The starting design is a 79-residue minibinder that sits with one loop, and the helix ends on either side of it, against a DUF2442 domain-containing protein from Parabacteroides goldsteinii.

Starting design: QSFREAFKEQLDPEDFEEFMDFLYERQGPGFSDRTMARSFFEWLVERKGMSPEEAIERAEKVYGFSAKRFAEEFLKEFQ

Target: MILLVTSAEYLGKYSLLCTFNNGEKRKVDLTPLLEYPAYKELADEKEFIRYGVDGTVFWANGADIAPEYLLEHGVEC

Backbone model:
Amino acid sequence: MILLVTSAEYLGKYSLLCTFNNGEKRKVDLTPLLEYPAYKELADEKEFIRYGVDGTVFWANGADIAPEYLLEHGVEC
Amino acid sequence: QSFREAFKEQLDPEDFEEFMDFLYERQGPGFSDRTMARSFFEWLVERKGMSPEEAIERAEKVYGFSAKRFAEEFLKEFQ
């Protein structure tokens, strides 16, 4: 099965509650990614909250995050 | 076989290392396969000096069918 994100809820402080097509859920702190050029603009929280979900989390500036990263680096909840 | 391993098979070791450095420097560790495909197109144009049209042809040789679609989408952004 190809791992997909099915929903993502913003929890504040650059954290998302992600659900996956395998039934898993993860609370993921994305702050560590904000230092990279692809994500630096998202340090502005108004921009960070404007994410979409289409198989994974993405933003209009072209940034996205692999479902596998979210599953591996998130905390079970 | 991972998407990364497909790239490794199609690029000589020096090019693969240069591309991976380019990708990680900009994207960090969390990038998707789509972002990797886009970054490869960008790398071909920006660092290897290819025209967008040349980059799409090279992408066909490296990405195969599913990844070529991403390169074609990115080419439209240059028009």

The binder's Pro29 rests on target Leu33, Tyr36 and Tyr69, while its Arg26 and Gly30 form backbone hydrogen bonds with target Ala38 and Ala66. Binder Ser32 and Thr35 hydrogen-bond to target Asp64, and binder Arg38 to the backbone of target Gly62. All structures and binding effects here are computed, not measured. Every swap is in the binder.

## Design 1

Q: Thr35 hydrogen-bonds to target Asp64. What does Thr35→Tyr do?

A: It comes out far behind the start in the prediction, with no reliable placement on the target. The aromatic ring is probably too bulky for this spot.

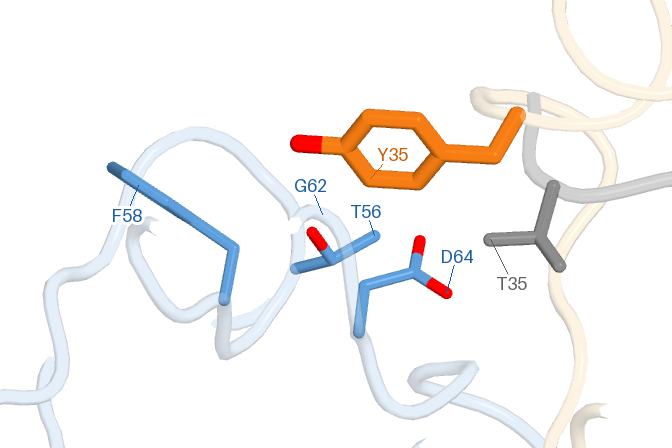
Thr35→Tyr near target Thr56, Phe58, Gly62 and Asp64, with the old side chain gray, the new one orange and target residues blue. These views use one predicted model apiece and draw its polar contacts as dashes; the text goes by what most predictions agree on, which may be fewer bonds.

## Design 2

Q: Pro29 lies against target Leu33, Tyr36 and Tyr69. How does Pro29→Ile fare?

A: The prediction puts it behind the start. Isoleucine keeps only the Tyr69 contact, suggesting that proline's compact ring matters beyond being hydrophobic.

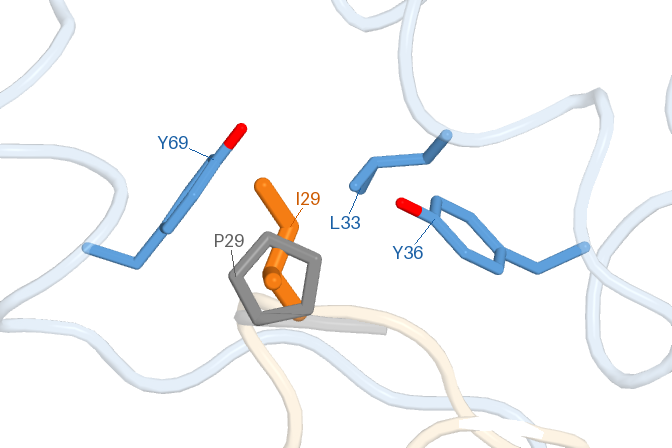
Pro29→Ile with target Leu33, Tyr36 and Tyr69.

## Design 3

Q: Arg26, in helix 2, bonds backbone to backbone with target Ala38. What follows from Arg26→Met?

A: It comes out about level with the start. Methionine adds packing against target Pro37, to no evident benefit, and the backbone bond persists.

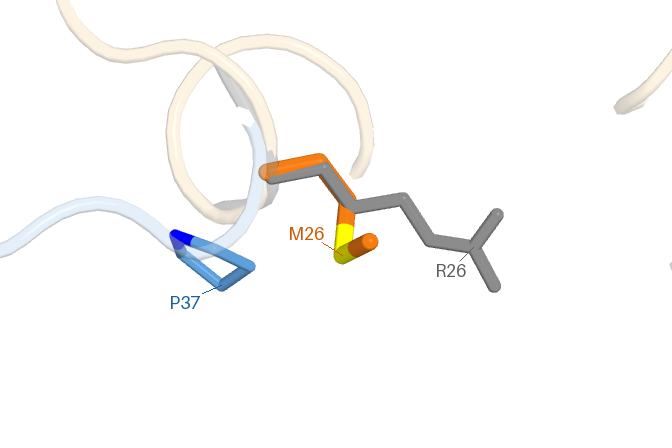
Arg26→Met beside target Pro37.

## Design 4

Q: Loop residue Ser32 hydrogen-bonds to target Asp64 through both backbone and side chain. What about Ser32→Thr?

A: This design comes out ahead in the prediction and is carried forward. Threonine keeps the side-chain bond, though not the backbone one, and nestles against target Asp64, Ile65 and Ala66. Binder Arg34 also gains a bond to the backbone of target Gly62. The added methyl likely fills space while the hydroxyl still serves the aspartate.

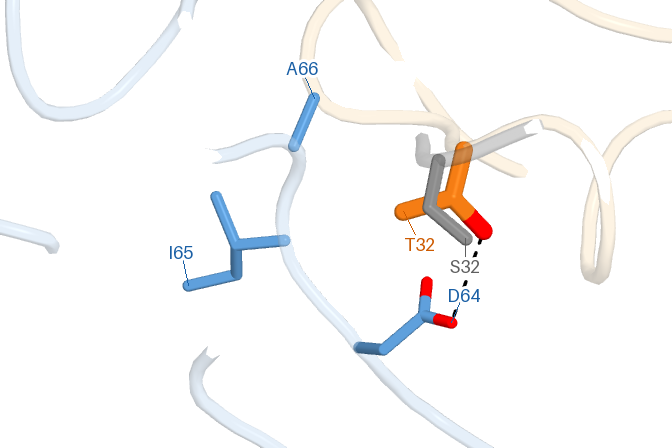
Ser32→Thr with target Asp64, Ile65 and Ala66.

## Design 5

Q: Arg26 and Gly30 make backbone bonds to target Ala38 and Ala66, and loop residue Ser51 has no lasting contact. How does Arg26→Met/Gly30→Ala/Ser51→Thr compare?

A: In the prediction it falls far behind the best design so far. Both backbone bonds remain, Met26 meets target Pro37, Ala30 meets target Leu33, Tyr39 and Tyr69, and Thr51 stays unengaged. However, binder Pro29, Thr32 and Thr35 lose their contacts with target Leu33, Ile65 and Asp64, respectively. The new methyl at 30 may displace the loop, though that swap is not isolated.

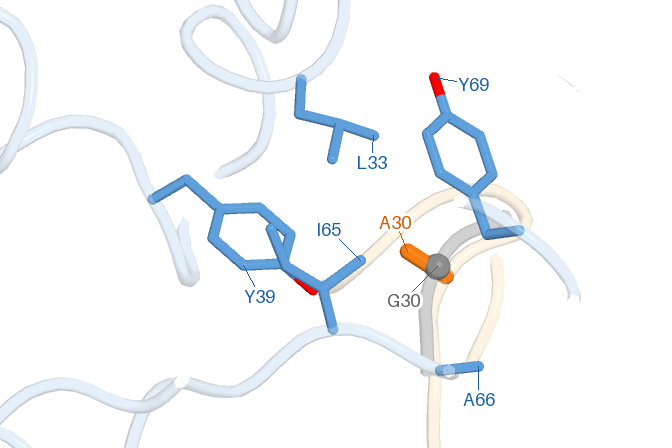
Gly30→Ala among target Leu33, Tyr39, Ala66 and Tyr69.

## Design 6

Q: Arg26 bonds to target Ala38, Gln27 grazes target Tyr36, Ala38 and Tyr39, and Thr35 bonds to target Asp64. Where does Arg26→Trp/Gln27→Tyr/Thr35→Arg land?

A: It lands far behind in the prediction. Both new rings touch target Ala38, Trp26 also covers target Pro37, and Arg35 forms a salt bridge with target Asp64. Binder Thr32 loses its bond to that aspartate, Gly30 gains one to target Tyr39, and Arg34 switches from target Gly62 to Asp54. Arg35 may compete with Thr32, but the rings could share the blame.

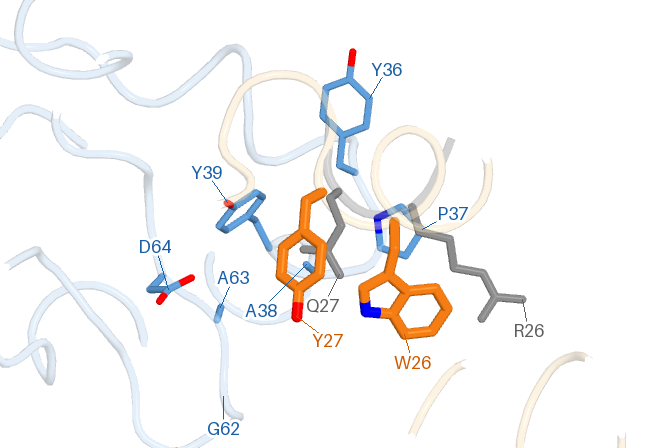
Arg26→Trp/Gln27→Tyr with target Tyr36, Pro37, Ala38 and Tyr39.

## Design 7

Q: Gln27 skims the target, Gly30 bonds to target Ala66, and loop residue Phe31 brushes target Tyr39 and Ala66. What does Gln27→Val/Gly30→Ala/Phe31→Ala do?

A: The prediction is about even with the best design so far. Val27 packs against target Ala38 and Tyr39, Ala30 keeps its bond and touches target Leu33 and Tyr69, and binder Tyr24 gains packing and a hydrogen bond with target Tyr36. Alanine at 30 is tolerated here, perhaps because trimming Phe31 lets the loop adjust.

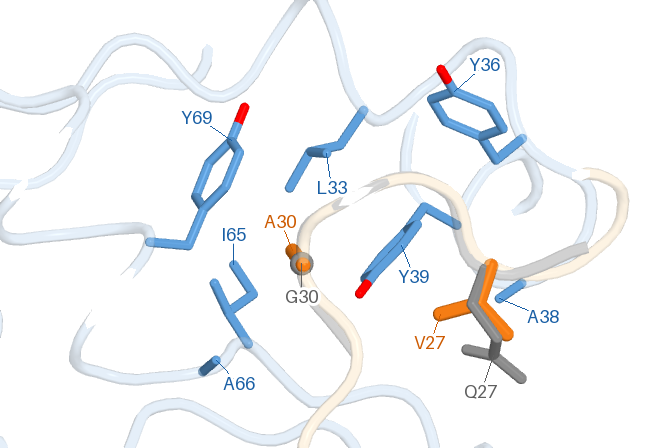
Gln27→Val/Gly30→Ala with target Leu33, Ala38, Tyr39 and Tyr69.

## Design 8

Q: Gln27, in helix 2, only just reaches target Tyr36, Ala38 and Tyr39. What happens with Gln27→Val alone?

A: It comes out roughly level in the prediction. Valine settles against target Ala38 and Tyr39, while binder Thr35 loses its bond to target Asp64. The two effects may cancel, or both may be small.

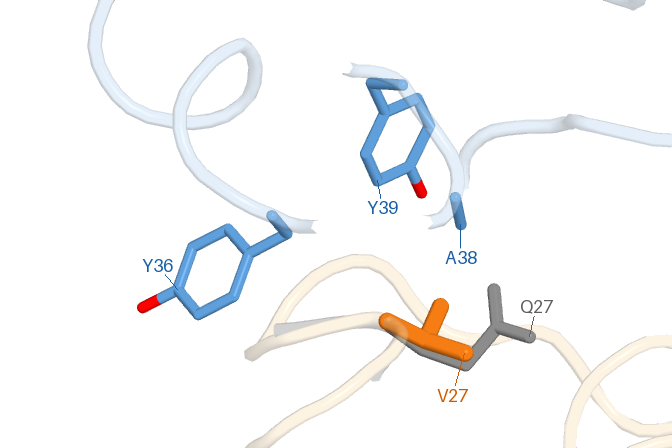
Gln27→Val beside target Tyr36, Ala38 and Tyr39.

## Design 9

Q: Arg26 bonds to target Ala38, Gln27 grazes the same loop, and Thr35 bonds to target Asp64. How does Arg26→Met/Gln27→Val/Thr35→Ala fare?

A: It comes out ahead in the prediction, and all three swaps join Thr32 in the best design so far. Met26 keeps the backbone bond and lies on target Pro37, Val27 contacts target Ala38 and Tyr39, and Ala35 scarcely reaches target Asp64. Met26 and Val27 each change little alone, so the gain may come from Ala35 or from the combination. Thr35's hydrogen bond appears dispensable.

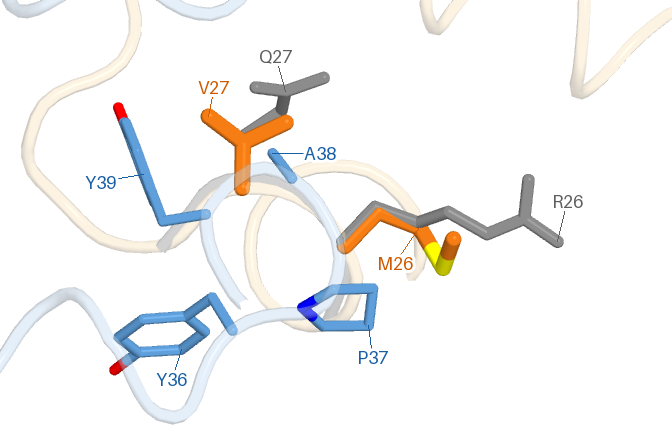
Arg26→Met/Gln27→Val along target Tyr36, Pro37, Ala38 and Tyr39.

## Design 10

Q: Glu25 brushes target Tyr36 and Pro37, Met26 lies on that proline, and Arg34, in helix 3, bonds to target Gly62. What comes of Glu25→Tyr/Met26→Gln/Arg34→Val?

A: The prediction hardly moves, and the swaps are not kept. Tyr25 stays peripheral, Gln26 reproduces methionine's contacts, and Val34 merely grazes target Asp64. Binder Arg38 takes over the bond to target Gly62, which may cover for the lost arginine.

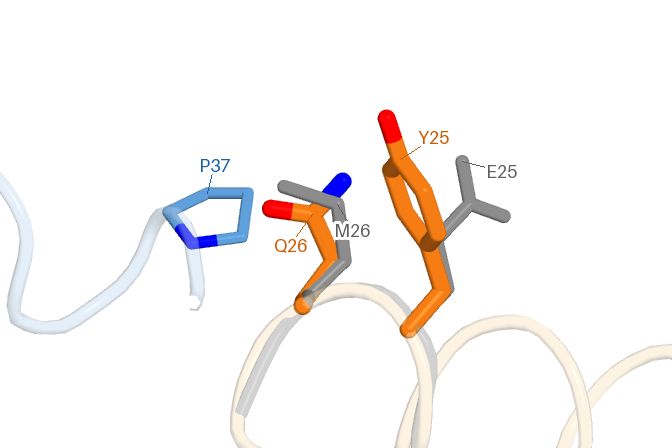
Glu25→Tyr/Met26→Gln near target Pro37.

## Design 11

Q: Val27 sits against target Ala38 and Tyr39. How does Val27→Leu compare?

A: Leucine comes out behind in the prediction. It touches target Ala38 but loses Tyr39, so valine's branching close to the backbone probably fits this surface better.

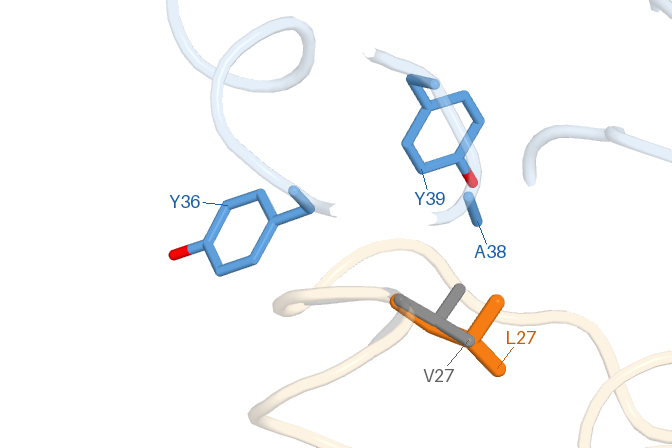
Val27→Leu with target Tyr36, Ala38 and Tyr39.

## Design 12

Q: Thr32 bonds to target Asp64 and packs against it, Ile65 and Ala66. What does Thr32→Asn do?

A: The prediction places it behind the best design so far. Asn32 touches target Thr56, Asp64 and Ala66, but misses Ile65 and bonds to Asp64 only through its backbone. Binder Asp33 adds a backbone bond to target Asp64, and Arg34 gains a salt bridge with target Asp54 and packing against target Phe58. These additions apparently cannot replace threonine's hydroxyl and methyl.

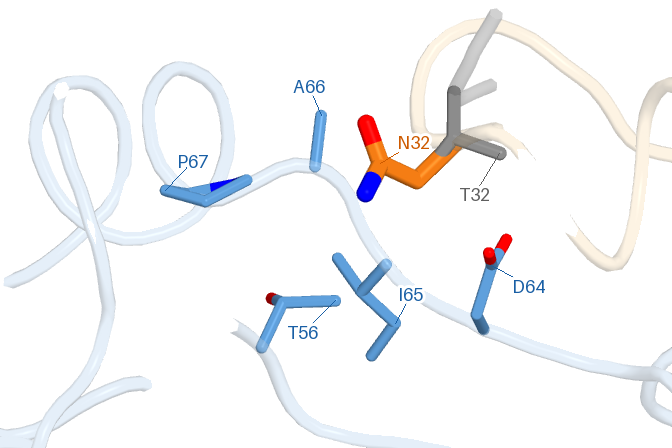
Thr32→Asn among target Thr56, Asp64, Ile65 and Ala66.

## Design 13

Q: Met26 contacts target Pro37 and Ala38, loop residue Gly28 skims target Tyr36, and Pro29 rests on target Leu33, Tyr36 and Tyr69. What about Met26→Trp/Gly28→Phe/Pro29→Leu?

A: This design comes out far behind in the prediction, and no dependable bound arrangement emerges. Losing proline is a plausible cause, given design 2, although two large rings and the loss of a flexible glycine could also distort the turn.

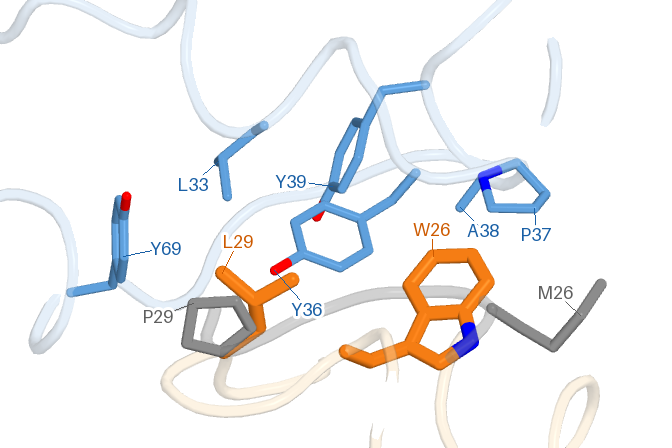
Met26→Trp/Pro29→Leu overlaid on the earlier design's pose, with target Leu33, Tyr36, Pro37 and Tyr69.

## Design 14

Q: Asp21, in helix 2, has no consistent target contact. What is the effect of Asp21→Arg?

A: It finishes about level in the prediction. Arginine finds no partner either, so the charge reversal is probably too distant to matter.

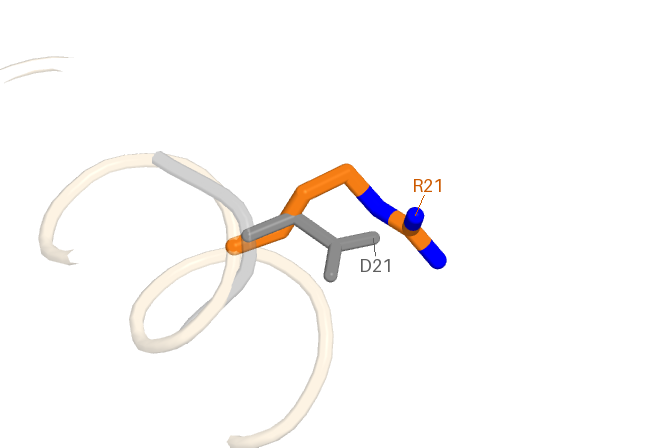
Asp21→Arg, with no target residue near enough to draw.

## Design 15

Q: Pro29 occupies the patch formed by target Leu33, Tyr36 and Tyr69. Where does Pro29→Ser land?

A: Serine comes out far behind in the prediction. It holds no stable contact, and the binder shifts on the target. A small polar residue likely gives up both the nonpolar packing and proline's restraint on the loop.

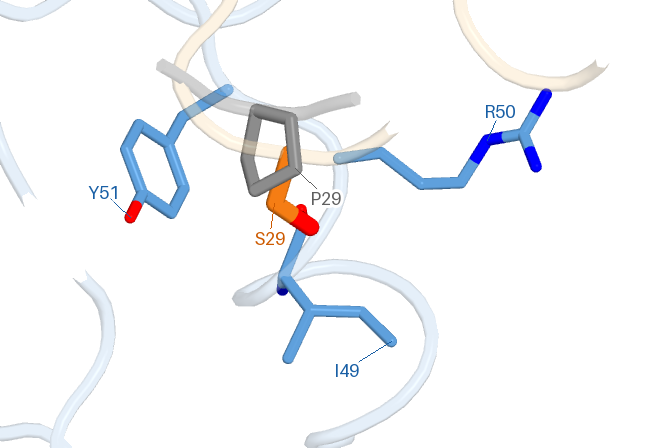
Pro29→Ser, shown with target Ile49, Arg50 and Tyr51.

## Design 16

Q: Lys61, in helix 4, makes no lasting contact with the target. How does Lys61→Arg fare?

A: The prediction is essentially unchanged. Arginine keeps the positive charge and likewise stays out of the interface.

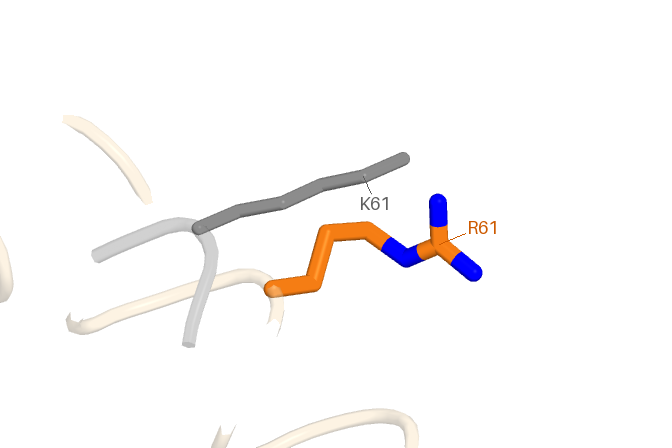
Lys61→Arg, with no target residue in drawing range.

## Design 17

Q: Binder Ser39, in helix 3, has no regular partner on the target. What does Ser39→Thr do?

A: It comes out about even with the best design so far. Threonine makes no steady contact, so its extra methyl presumably has no target surface to meet.

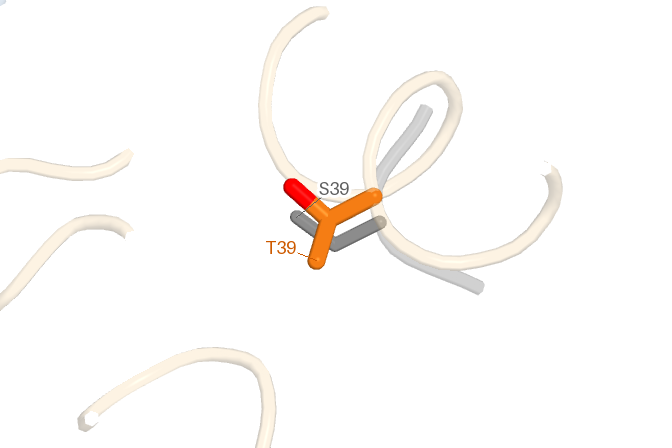
Ser39→Thr, with no target residue close enough to show.

## Design 18

Q: Met26 lies on target Pro37, Thr32 bonds to target Asp64, and Arg34 bonds to target Gly62. What follows from Met26→Asp/Thr32→Arg/Arg34→Gln?

A: In the prediction it ends up far behind, without a trustworthy docked position. Arginine may be too long for threonine's snug site, and aspartate may suit the nonpolar Pro37 poorly, but the three effects cannot be separated.

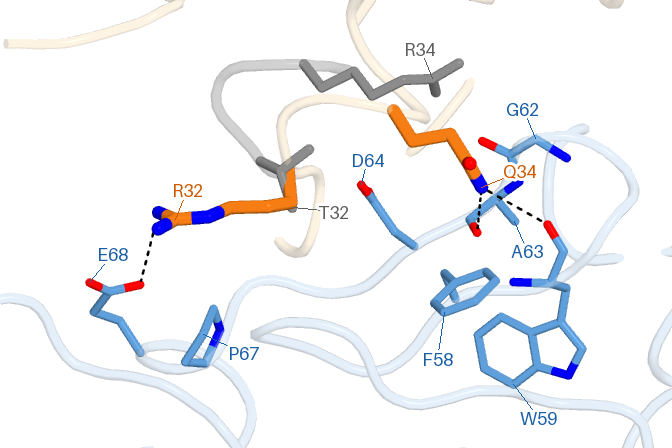
Thr32→Arg/Arg34→Gln with target Phe58, Gly62, Asp64 and Pro67.

## What this target wants

The best design overall is design 9, which carries Arg26→Met/Gln27→Val/Ser32→Thr/Thr35→Ala. It comes out far ahead of the start in the prediction, with a confidently modelled interface.

Final design: QSFREAFKEQLDPEDFEEFMDFLYEMVGPGFTDRAMARSFFEWLVERKGMSPEEAIERAEKVYGFSAKRFAEEFLKEFQ

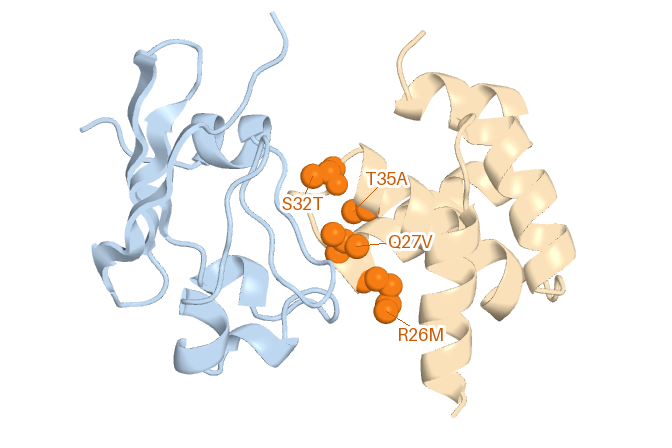
The final complex, with the target pale blue, the binder pale orange and side chains that differ from the start as orange spheres.

The predictions favor a compact, closely fitting binder loop. Proline at 29 covers target Leu33, Tyr36 and Tyr69. Threonine at 32 offers a hydroxyl to target Asp64 while packing against Ile65 and Ala66. Between them, glycine is the safer choice at 30, whose backbone bonds to target Ala66.

On one flank, binder position 26 bonds through its backbone to target Ala38 and accepts methionine, arginine or glutamine, while valine at 27 fits target Ala38 and Tyr39 better than leucine. On the other, an arginine at 34 or 38 reaches the backbone of target Gly62, and a small residue such as alanine suits 35.

The predictions argue against replacing Pro29, lengthening the side chain at 32 or putting bulk at 35, and they are indifferent to the swaps tried at 21, 39 and 61. Extra contacts do not by themselves improve predicted binding, especially when they cost those of Pro29 or Thr32.